# A minibinder at the surface of Ala-tRNA(Pro) hydrolase

A phenylalanine on a strand of the target, Ala-tRNA(Pro) hydrolase from Alphaproteobacteria, lay against side chains from both helices of a 66-residue minibinder. Elsewhere, a short binder strand paired with a target strand. All structures and effects on binding described here came from computation, and none was measured experimentally.

Target sequence: MTSSREQALFSQLESLNIVTETHNHAAIFTVAEGEGQRKSRAGRHTKNLFLKDKAGAYVLICAVNDTQIRLNRLHKPLGTKRLSFGKPEALIEKLGVKPGSVTLFSIINDMGSEVRLVLDKALFSYERVWFHPLRNTASTAIYTKDILKFAKALNHEPTVIDFKALNEDSPLG

Starting binder sequence: EIILTEEMYEYLLQGDMYFEFIEILLEDYEKGEVDPEDFLDEFFYLAGFVYYYYDKFFNEFFYYNQ

Co-folded model of the target and the binder:
């Protein structure tokens, strides 16, 4: 079932001339069916983290699914206090999505640009990546070149982090 | 034959994600990169998310596979 917010998302993408492909997930499937579906889709899956610090900063990190992210190393390069996962209530308030549906696309609901967008540099090593379209029952592929276009249009200038490089550095004691 | 709904699968993926962060936190703690008080606070906070999502997964799993 497509919500009015999802309709607004796709209208915005269309108005920006951003080409996407949406794949609805099967409602009921066997384990074998699920594995086959995931292996056959072109493009990289992502993970999306909604984080907060003690000073009231909120951060959305969008990363390639297999990128290792060490939370204890993020506050210094981002200029925040130490980061932890945001609570579900704040997620709904700030990004308008339920837990499990955190996505790049949720910045469309952050009208005041109160959540800082952080992008994994590794995303740009792929031609297309998948994000949930504000619901976890589908995935939407977007060309990685259009991520910056989308973010800029919604006043969410991203910080790009090379997590592999950050993980190789020792944090200062 | 094992049946999964989309919601079960998403609960499992979310739980797995939080569990991965616990594994990273443990590794960082063993390296001396996180002091014990911060470790305990973050560990139990993450464990709460893991428990929540795996509990949701198993409740749905048994509903559809009983």
């Amino acid at each position: 079932m497509t919500s009015s917010r999802e309709q607004a998302l796709f209208s915005q993408l269309e108005s920006l001339n951003i080409v996407t492909e949406t794949h609805n997930h099967a409602a009921i499937f066997t384990v074998a069916e699920g594995e086959g579906q995931r292996k056959s889709r072109a493009g990289r899956h992502t993970k999306n983290l909604f984080l907060k610090d003690k000073a009231g900063a909120y951060v959305l990190i969008c990363a390639v699914n297999d990128t290792q992210i060490r939370l204890n190393r993020l506050h210094k390069p981002l200029g925040t206090k130490r980061l932890s996962f945001g609570k579900p209530e704040a997620l709904i308030e700030k990004l308008g999505v339920k837990p499990g549906s955190v996505t790049l696309f949720s910045i469309i609901n952050d009208m005041g640009s109160e959540v800082r967008l952080v992008l994994d540099k590794a995303l740009f090593s792929y031609e297309r990546v998948w994000f949930h379209p504000l619901r976890n029952t589908a995935s939407t592929a977007i060309y990685t070149k259009d991520i910056l276009k989308f973010a800029k249009a919604l006043n969410h200038e991203p910080t790009v982090i090379d997590f592999k490089a950050l993980n190789e550095d020792s944090p200062l004691g | 034959e094992i049946i999964l709904t989309e919601e079960m699968y998403e609960y499992l993926l979310q739980g797995d994600m939080y569990f991965e962060f616990i594994e990273i936190l443990l590794e960082d703690y063993e390296k001396g990169e996180v002091d014990p008080e911060d470790f305990l606070d973050e560990f139990f906070y993450l464990a709460g998310f893991v428990y929540y999502y795996y509990d949701k997964f198993f409740n749905e799993f048994f509903y559809y596979n009983q």

That phenylalanine, Phe85, initially touched the binder's Met17, Tyr18 and Phe21 in the first helix, and Tyr45, Leu46 and Phe49 in the second.

## The first helix and its neighbours

The first step combined p.Leu4Met, p.Gln14Met and p.Phe21Arg, and ranked far lower than the starting design, which was retained. Binder Leu4 had paired with target Phe29, Gln14 had rested on target Gly100, and Phe21 had sat among the target's Leu49, Ile69, Leu71 and Phe85. The variant could not be placed reliably, so its contacts were unknown. Putting a charge into that hydrophobic patch was a plausible cause, although the arginine was not tested alone.

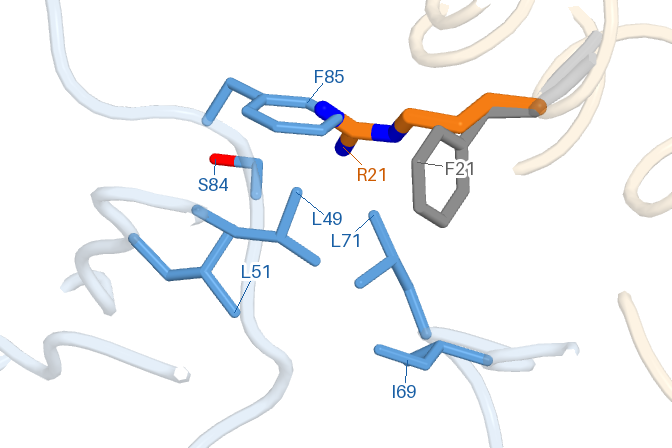
The p.Phe21Arg variant laid onto the earlier pose, with the old side chain gray, the new one orange and target residues, including Leu49, Ile69, Leu71 and Phe85, blue. Here and below, any dashes link polar atoms that lie close in one sampled model; the text follows the consensus of the predictions, so the two can differ.

Together, p.Glu7Gln, p.Ile24Gln and p.Tyr53Phe were predicted to boost binding greatly, and all were carried forward. Binder Glu7 had lacked a lasting partner, whereas Gln7 hydrogen-bonded to target His25 and the backbone of Asn136. Binder Ile24 had leaned on target Gln68 and Arg70; Gln24 stayed against Arg70 and bonded to the backbone of Ile69 and Leu71. Binder Phe53 settled on target Gly100, which the tyrosine had only grazed. Amides both donate and accept hydrogen bonds, which probably suited the exposed backbone, but each substitution's share remained unresolved.

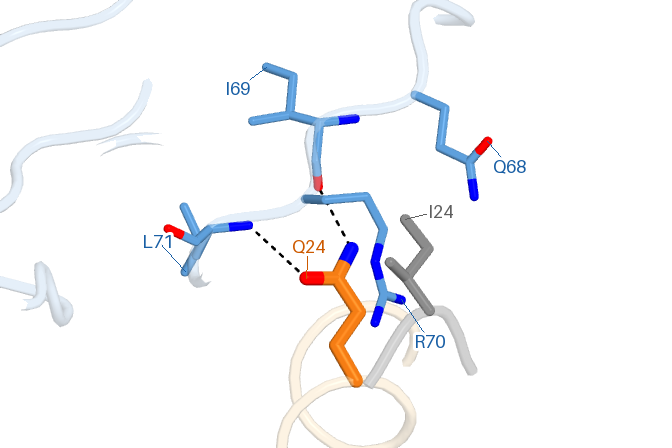
The substitution p.Ile24Gln beside target Gln68, Ile69, Arg70 and Leu71.

At the end of the first helix, p.Lys31Asn left the ranking essentially unchanged and was not kept. The binder's lysine had stood near the similarly charged target Arg70, while the asparagine found no regular partner. Any repulsion relieved was apparently minor.

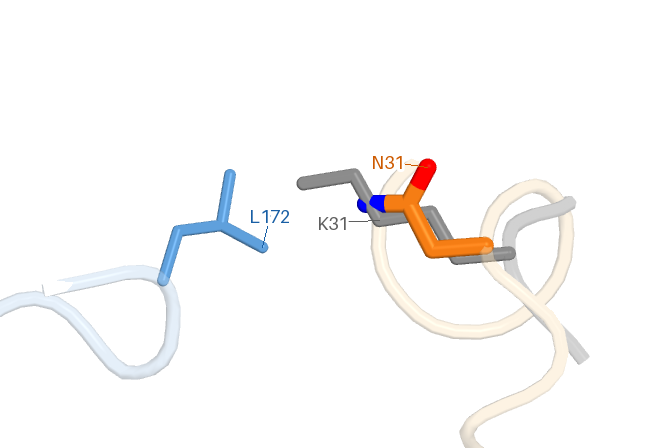
The substitution p.Lys31Asn, shown with target Leu172.

With p.Gln7Val, the binder ranked lower than the best design so far, so Gln7 stayed. Valine still touched target His25, but lost the hydrogen bonds to His25 and Asn136 and the contact with Thr137. Because a valine side chain cannot hydrogen-bond, this single substitution suggested that these target loops rewarded polar pairing over simple contact.

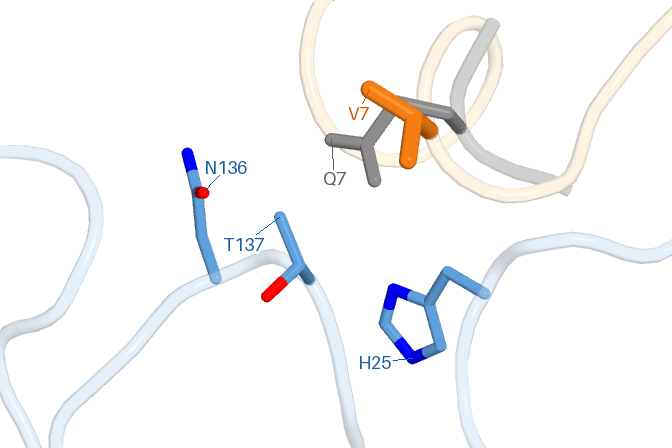
The substitution p.Gln7Val among target His25, Asn136 and Thr137.

The next step, p.Ile3Leu with p.Glu10Asp, ranked higher and became the best design so far. In the binder's strand, Leu3 lay against target Ile28, which isoleucine had scarcely reached. In the first helix, the shorter Asp10 preserved glutamate's contact with target His25 and its hydrogen bond to His132. New hydrogen bonds also joined binder Tyr9 to target Arg38, and binder Gln14 to the backbone of target Gly100. Leucine's different branching may have improved the fit, though this step could not separate the substitutions.

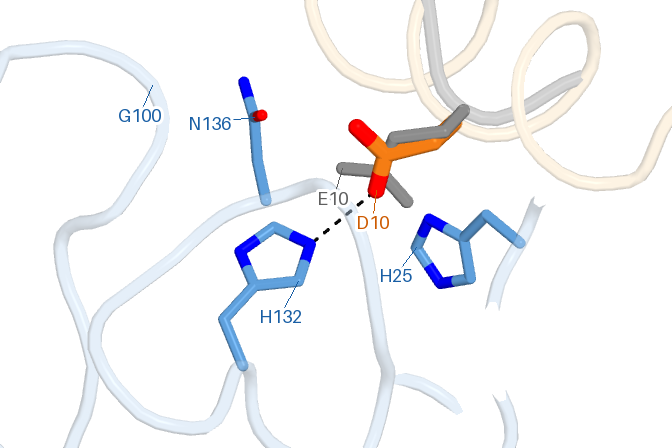
The substitution p.Glu10Asp with target His25, Gly100, His132 and Asn136.

## The second helix and the paired strand

Removing a hydroxyl through p.Tyr45Phe made no appreciable difference to predicted binding, and the substitution was dropped. Binder Tyr45 had covered the target from Phe85 to Pro88 and hydrogen-bonded to the backbone of Gly86. Phenylalanine lost that bond but still met Phe85 and Pro88. The hydroxyl seemed dispensable, although a new salt bridge between binder Asp28 and target Arg70 might have compensated.

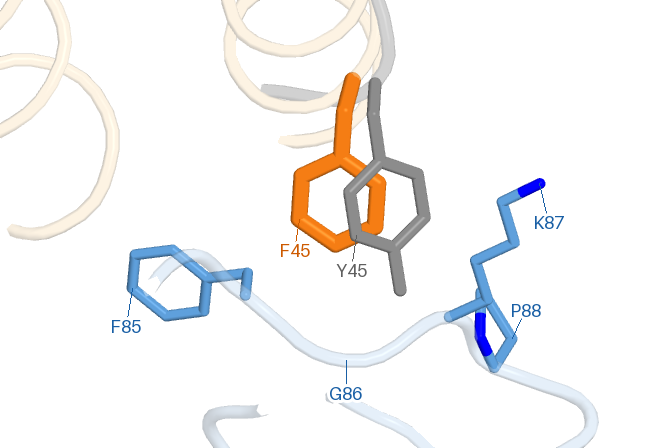
The substitution p.Tyr45Phe against target Phe85, Gly86, Lys87 and Pro88.

Pairing p.Leu4Val with p.Asp35Arg was predicted to diminish binding, and neither was adopted. Binder Val4 retained leucine's backbone bond to target Phe29 and its packing with Phe29 and Val31. Binder loop position 35 had no persistent target contact with either charge. Farther away, the salt bridge from binder Asp41 to target Lys87 disappeared, as did some packing against target Arg82 and Ser84. Either the smaller strand residue or an indirect effect of the charge reversal could have been responsible.

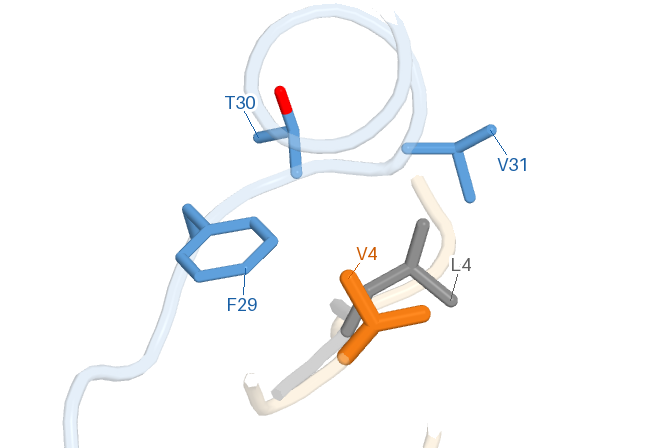
The substitution p.Leu4Val alongside target Phe29, Thr30 and Val31.

A step combining p.Asp10Glu and p.Tyr45Phe came out about level with the best design so far and did not replace it. Binder Glu10 engaged target His25 and His132 just as aspartate had, while Phe45 again gave up the bond to target Gly86. Since p.Tyr45Phe alone had been neutral, either acid appeared acceptable at position 10. That pointed indirectly to Leu3 as the source of the earlier gain.

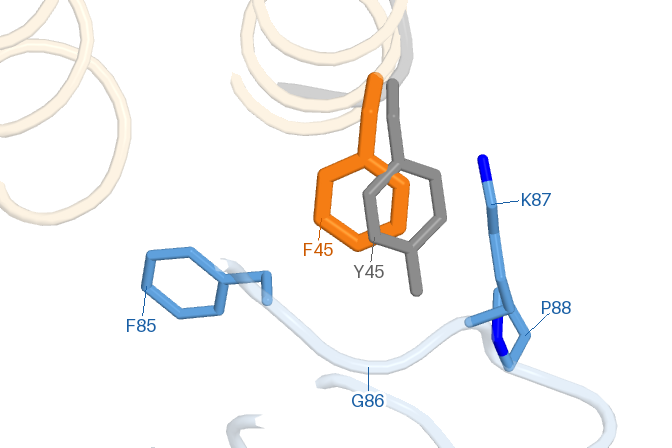
The p.Tyr45Phe site with the target segment from Phe85 to Pro88.

The substitutions p.Glu6Arg and p.Leu46Asp ranked far lower and were discarded. In the first helix, binder Glu6 had formed a salt bridge with target Arg41 and touched Phe29. Arginine lost both interactions, though it hydrogen-bonded to target His25 and His45. In the second helix, Leu46 had packed against target Phe85, which aspartate hardly reached. Breaking a charge pair and setting a carboxylate beside a hydrophobic ring were both credible penalties.

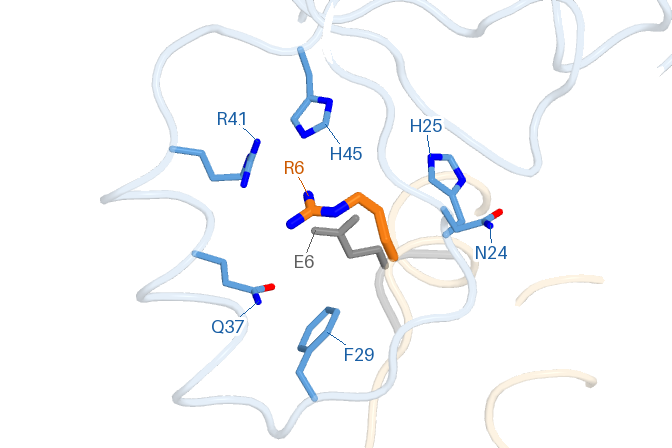
The substitution p.Glu6Arg near target His25, Phe29, Arg41 and His45.

Predicted binding held steady with p.Glu23Leu, which was not carried forward. Neither side chain at this first-helix position engaged the target consistently, so the added hydrophobic surface had no evident partner. The hydrogen bond from binder Tyr9 to target Arg38 vanished, apparently at little cost.

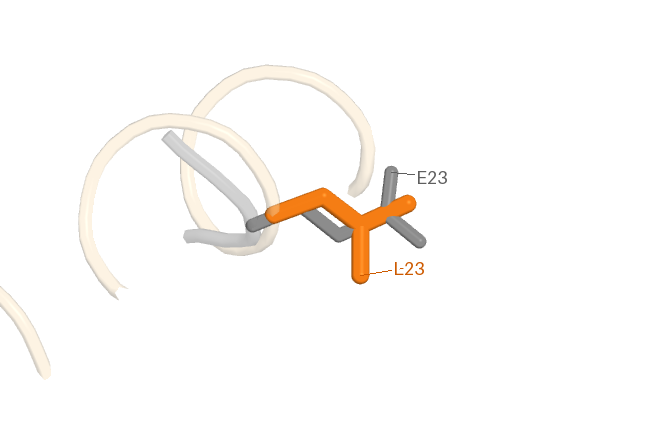
The substitution p.Glu23Leu, with no target residue near enough to draw.

In the strand, p.Leu4Phe ranked about the same as the best design so far, and leucine remained. Phenylalanine preserved the backbone bond to target Phe29 and the packing against Phe29 and Val31. This surface seemed to accommodate a larger hydrophobic group without rewarding it.

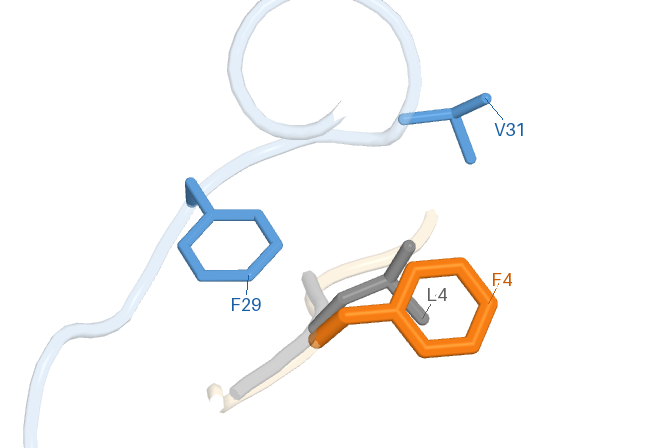
The substitution p.Leu4Phe against target Phe29 and Val31.

On its own, p.Phe49Leu in the binder's second helix was predicted to boost binding, and it entered the best design so far. Both side chains rested on target Pro99, and the only contact change was that binder Tyr45 ceased packing against target Gly86. The gain belonged to this substitution, but the contacts did not explain it.

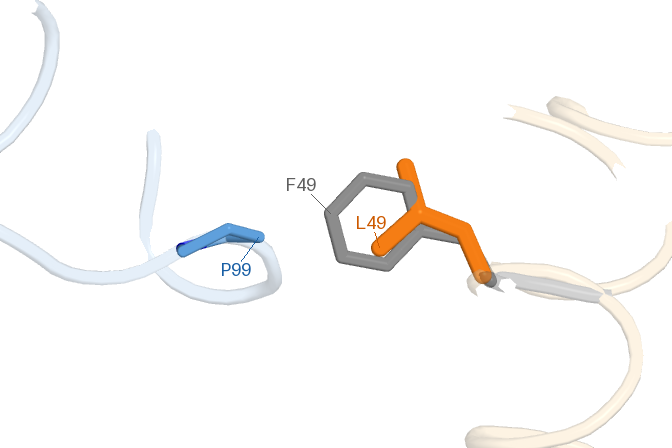
The binder substitution p.Phe49Leu next to target Pro99.

## The hydrophobic patch and its rim

Introducing p.Phe21Trp and p.Gln24Trp sent the design far lower in the ranking, and both were rejected. Binder Trp21 touched the same target residues as phenylalanine had: Leu49, Ile69, Leu71 and Phe85. Binder Trp24 lay against target Gln68 and Arg70 but lacked glutamine's bonds to the backbone of Ile69 and Leu71. Their loss offered a likely explanation, although crowding by either bulky ring could have contributed.

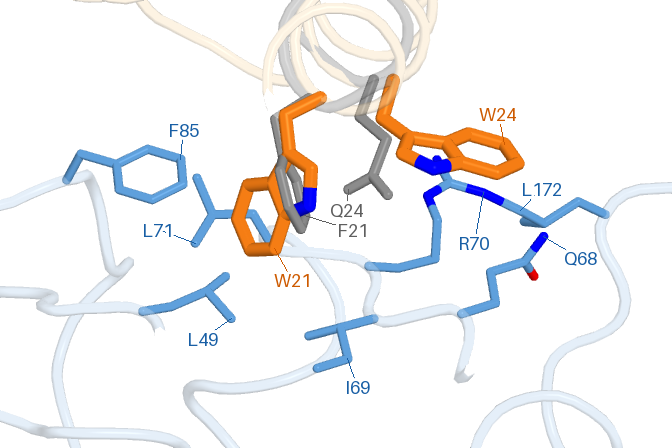
The substitutions p.Phe21Trp and p.Gln24Trp amid target Leu49, Gln68, Ile69, Arg70, Leu71 and Phe85.

The combination of p.Tyr18Met, p.Gln24Asp and p.Leu46Ile was expected to diminish binding and was set aside. Binder Met18 and Ile46 both maintained contact with target Phe85. Binder Asp24 exchanged glutamine's bonds to the target backbone for a salt bridge with Arg70. Also lost were the links from binder Phe21, Tyr45 and Leu49 to target Ile69, Gly86 and Pro99, respectively. A carboxylate cannot donate hydrogen bonds as an amide does, which may have mattered, but the accompanying substitutions prevented a firm attribution.

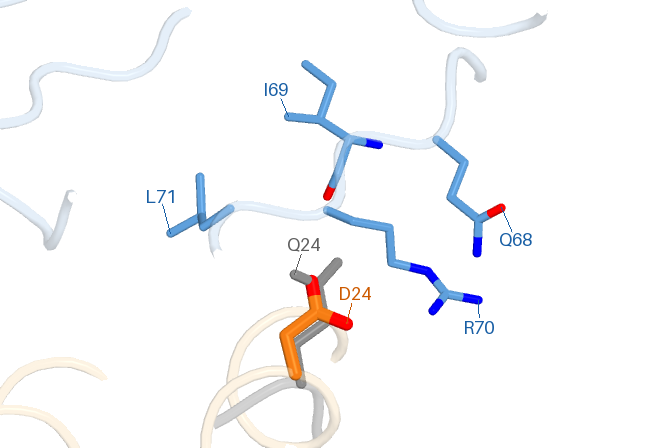
The substitution p.Gln24Asp facing target Gln68, Ile69, Arg70 and Leu71.

When p.Phe21His accompanied p.Tyr45Phe, the ranking hardly moved, and the best design so far stood. Binder His21 kept contact with target Leu49, Leu71 and Phe85 while losing Ile69. Binder Phe45 stayed on its target segment without bonding to Gly86. The patch thus seemed to tolerate a more polar residue, perhaps because histidine is flat, compact and often uncharged.

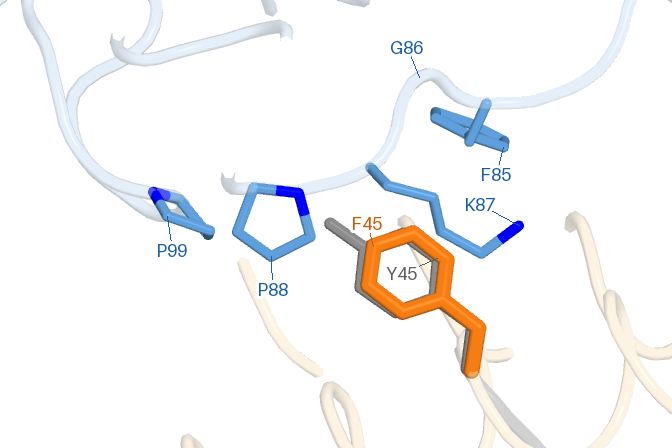
The substitution p.Tyr45Phe with target Phe85, Gly86, Lys87, Pro88 and Pro99.

The step joining p.Lys31Glu to p.Tyr45Phe had no clear effect on predicted binding and was not retained. Binder Lys31 had only brushed target Gly173, and glutamate made no sustained contact. Binder Phe45 preserved the packing with target Phe85, Lys87 and Pro88, again without the bond to Gly86. Charge at position 31 appeared to matter little.

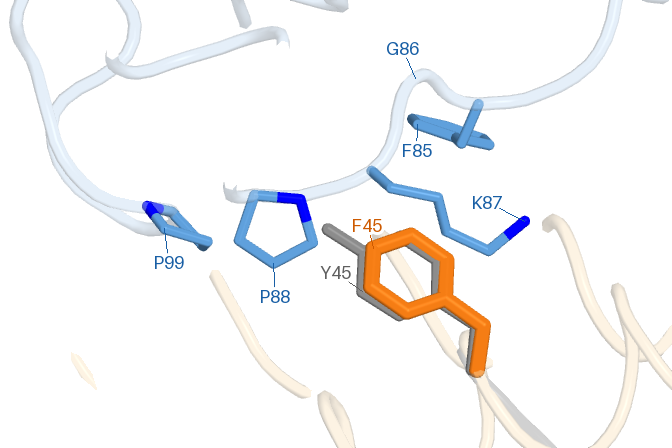
The p.Tyr45Phe site beside target Phe85 through Pro88, together with Pro99.

## The whole interface

The best design overall carried p.Ile3Leu, p.Glu7Gln, p.Glu10Asp, p.Ile24Gln, p.Phe49Leu and p.Tyr53Phe. It ranked far higher than the start, and its interface was modelled with confidence.

Final binder sequence: EILLTEQMYDYLLQGDMYFEFIEQLLEDYEKGEVDPEDFLDEFFYLAGLVYYFYDKFFNEFFYYNQ

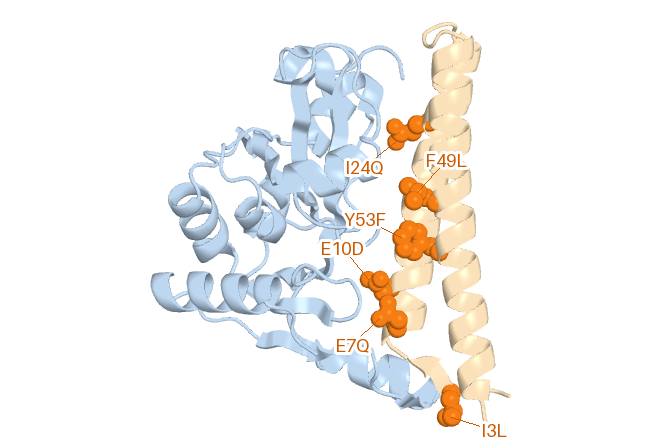
The final complex, with the target pale blue, the binder pale orange and side chains that differ from the start as orange spheres.

The predictions favored a hydrophobic centre flanked by polar contacts. At the centre, binder Tyr18, Phe21, Tyr45 and Leu46 gathered around target Phe85, with a compact ring suiting position 21 and either tyrosine or phenylalanine serving at 45. Leucine was preferred to phenylalanine at binder position 49. Along the strand, the favored design placed Leu3 on target Ile28, with leucine or phenylalanine acceptable at position 4. On the flanks, glutamines at binder positions 7 and 24 reached the target backbone, the evidence being more direct for Gln7. Either acid served at position 10, while positions 23 and 31 were indifferent to the changes tried.

The predictions disfavored valine at binder position 7. They also disfavored combinations that put charge into the hydrophobic centre, replaced Gln24, reversed the charge facing target Arg41, or shortened Leu4 while making position 35 positive, although none of those changes was examined alone.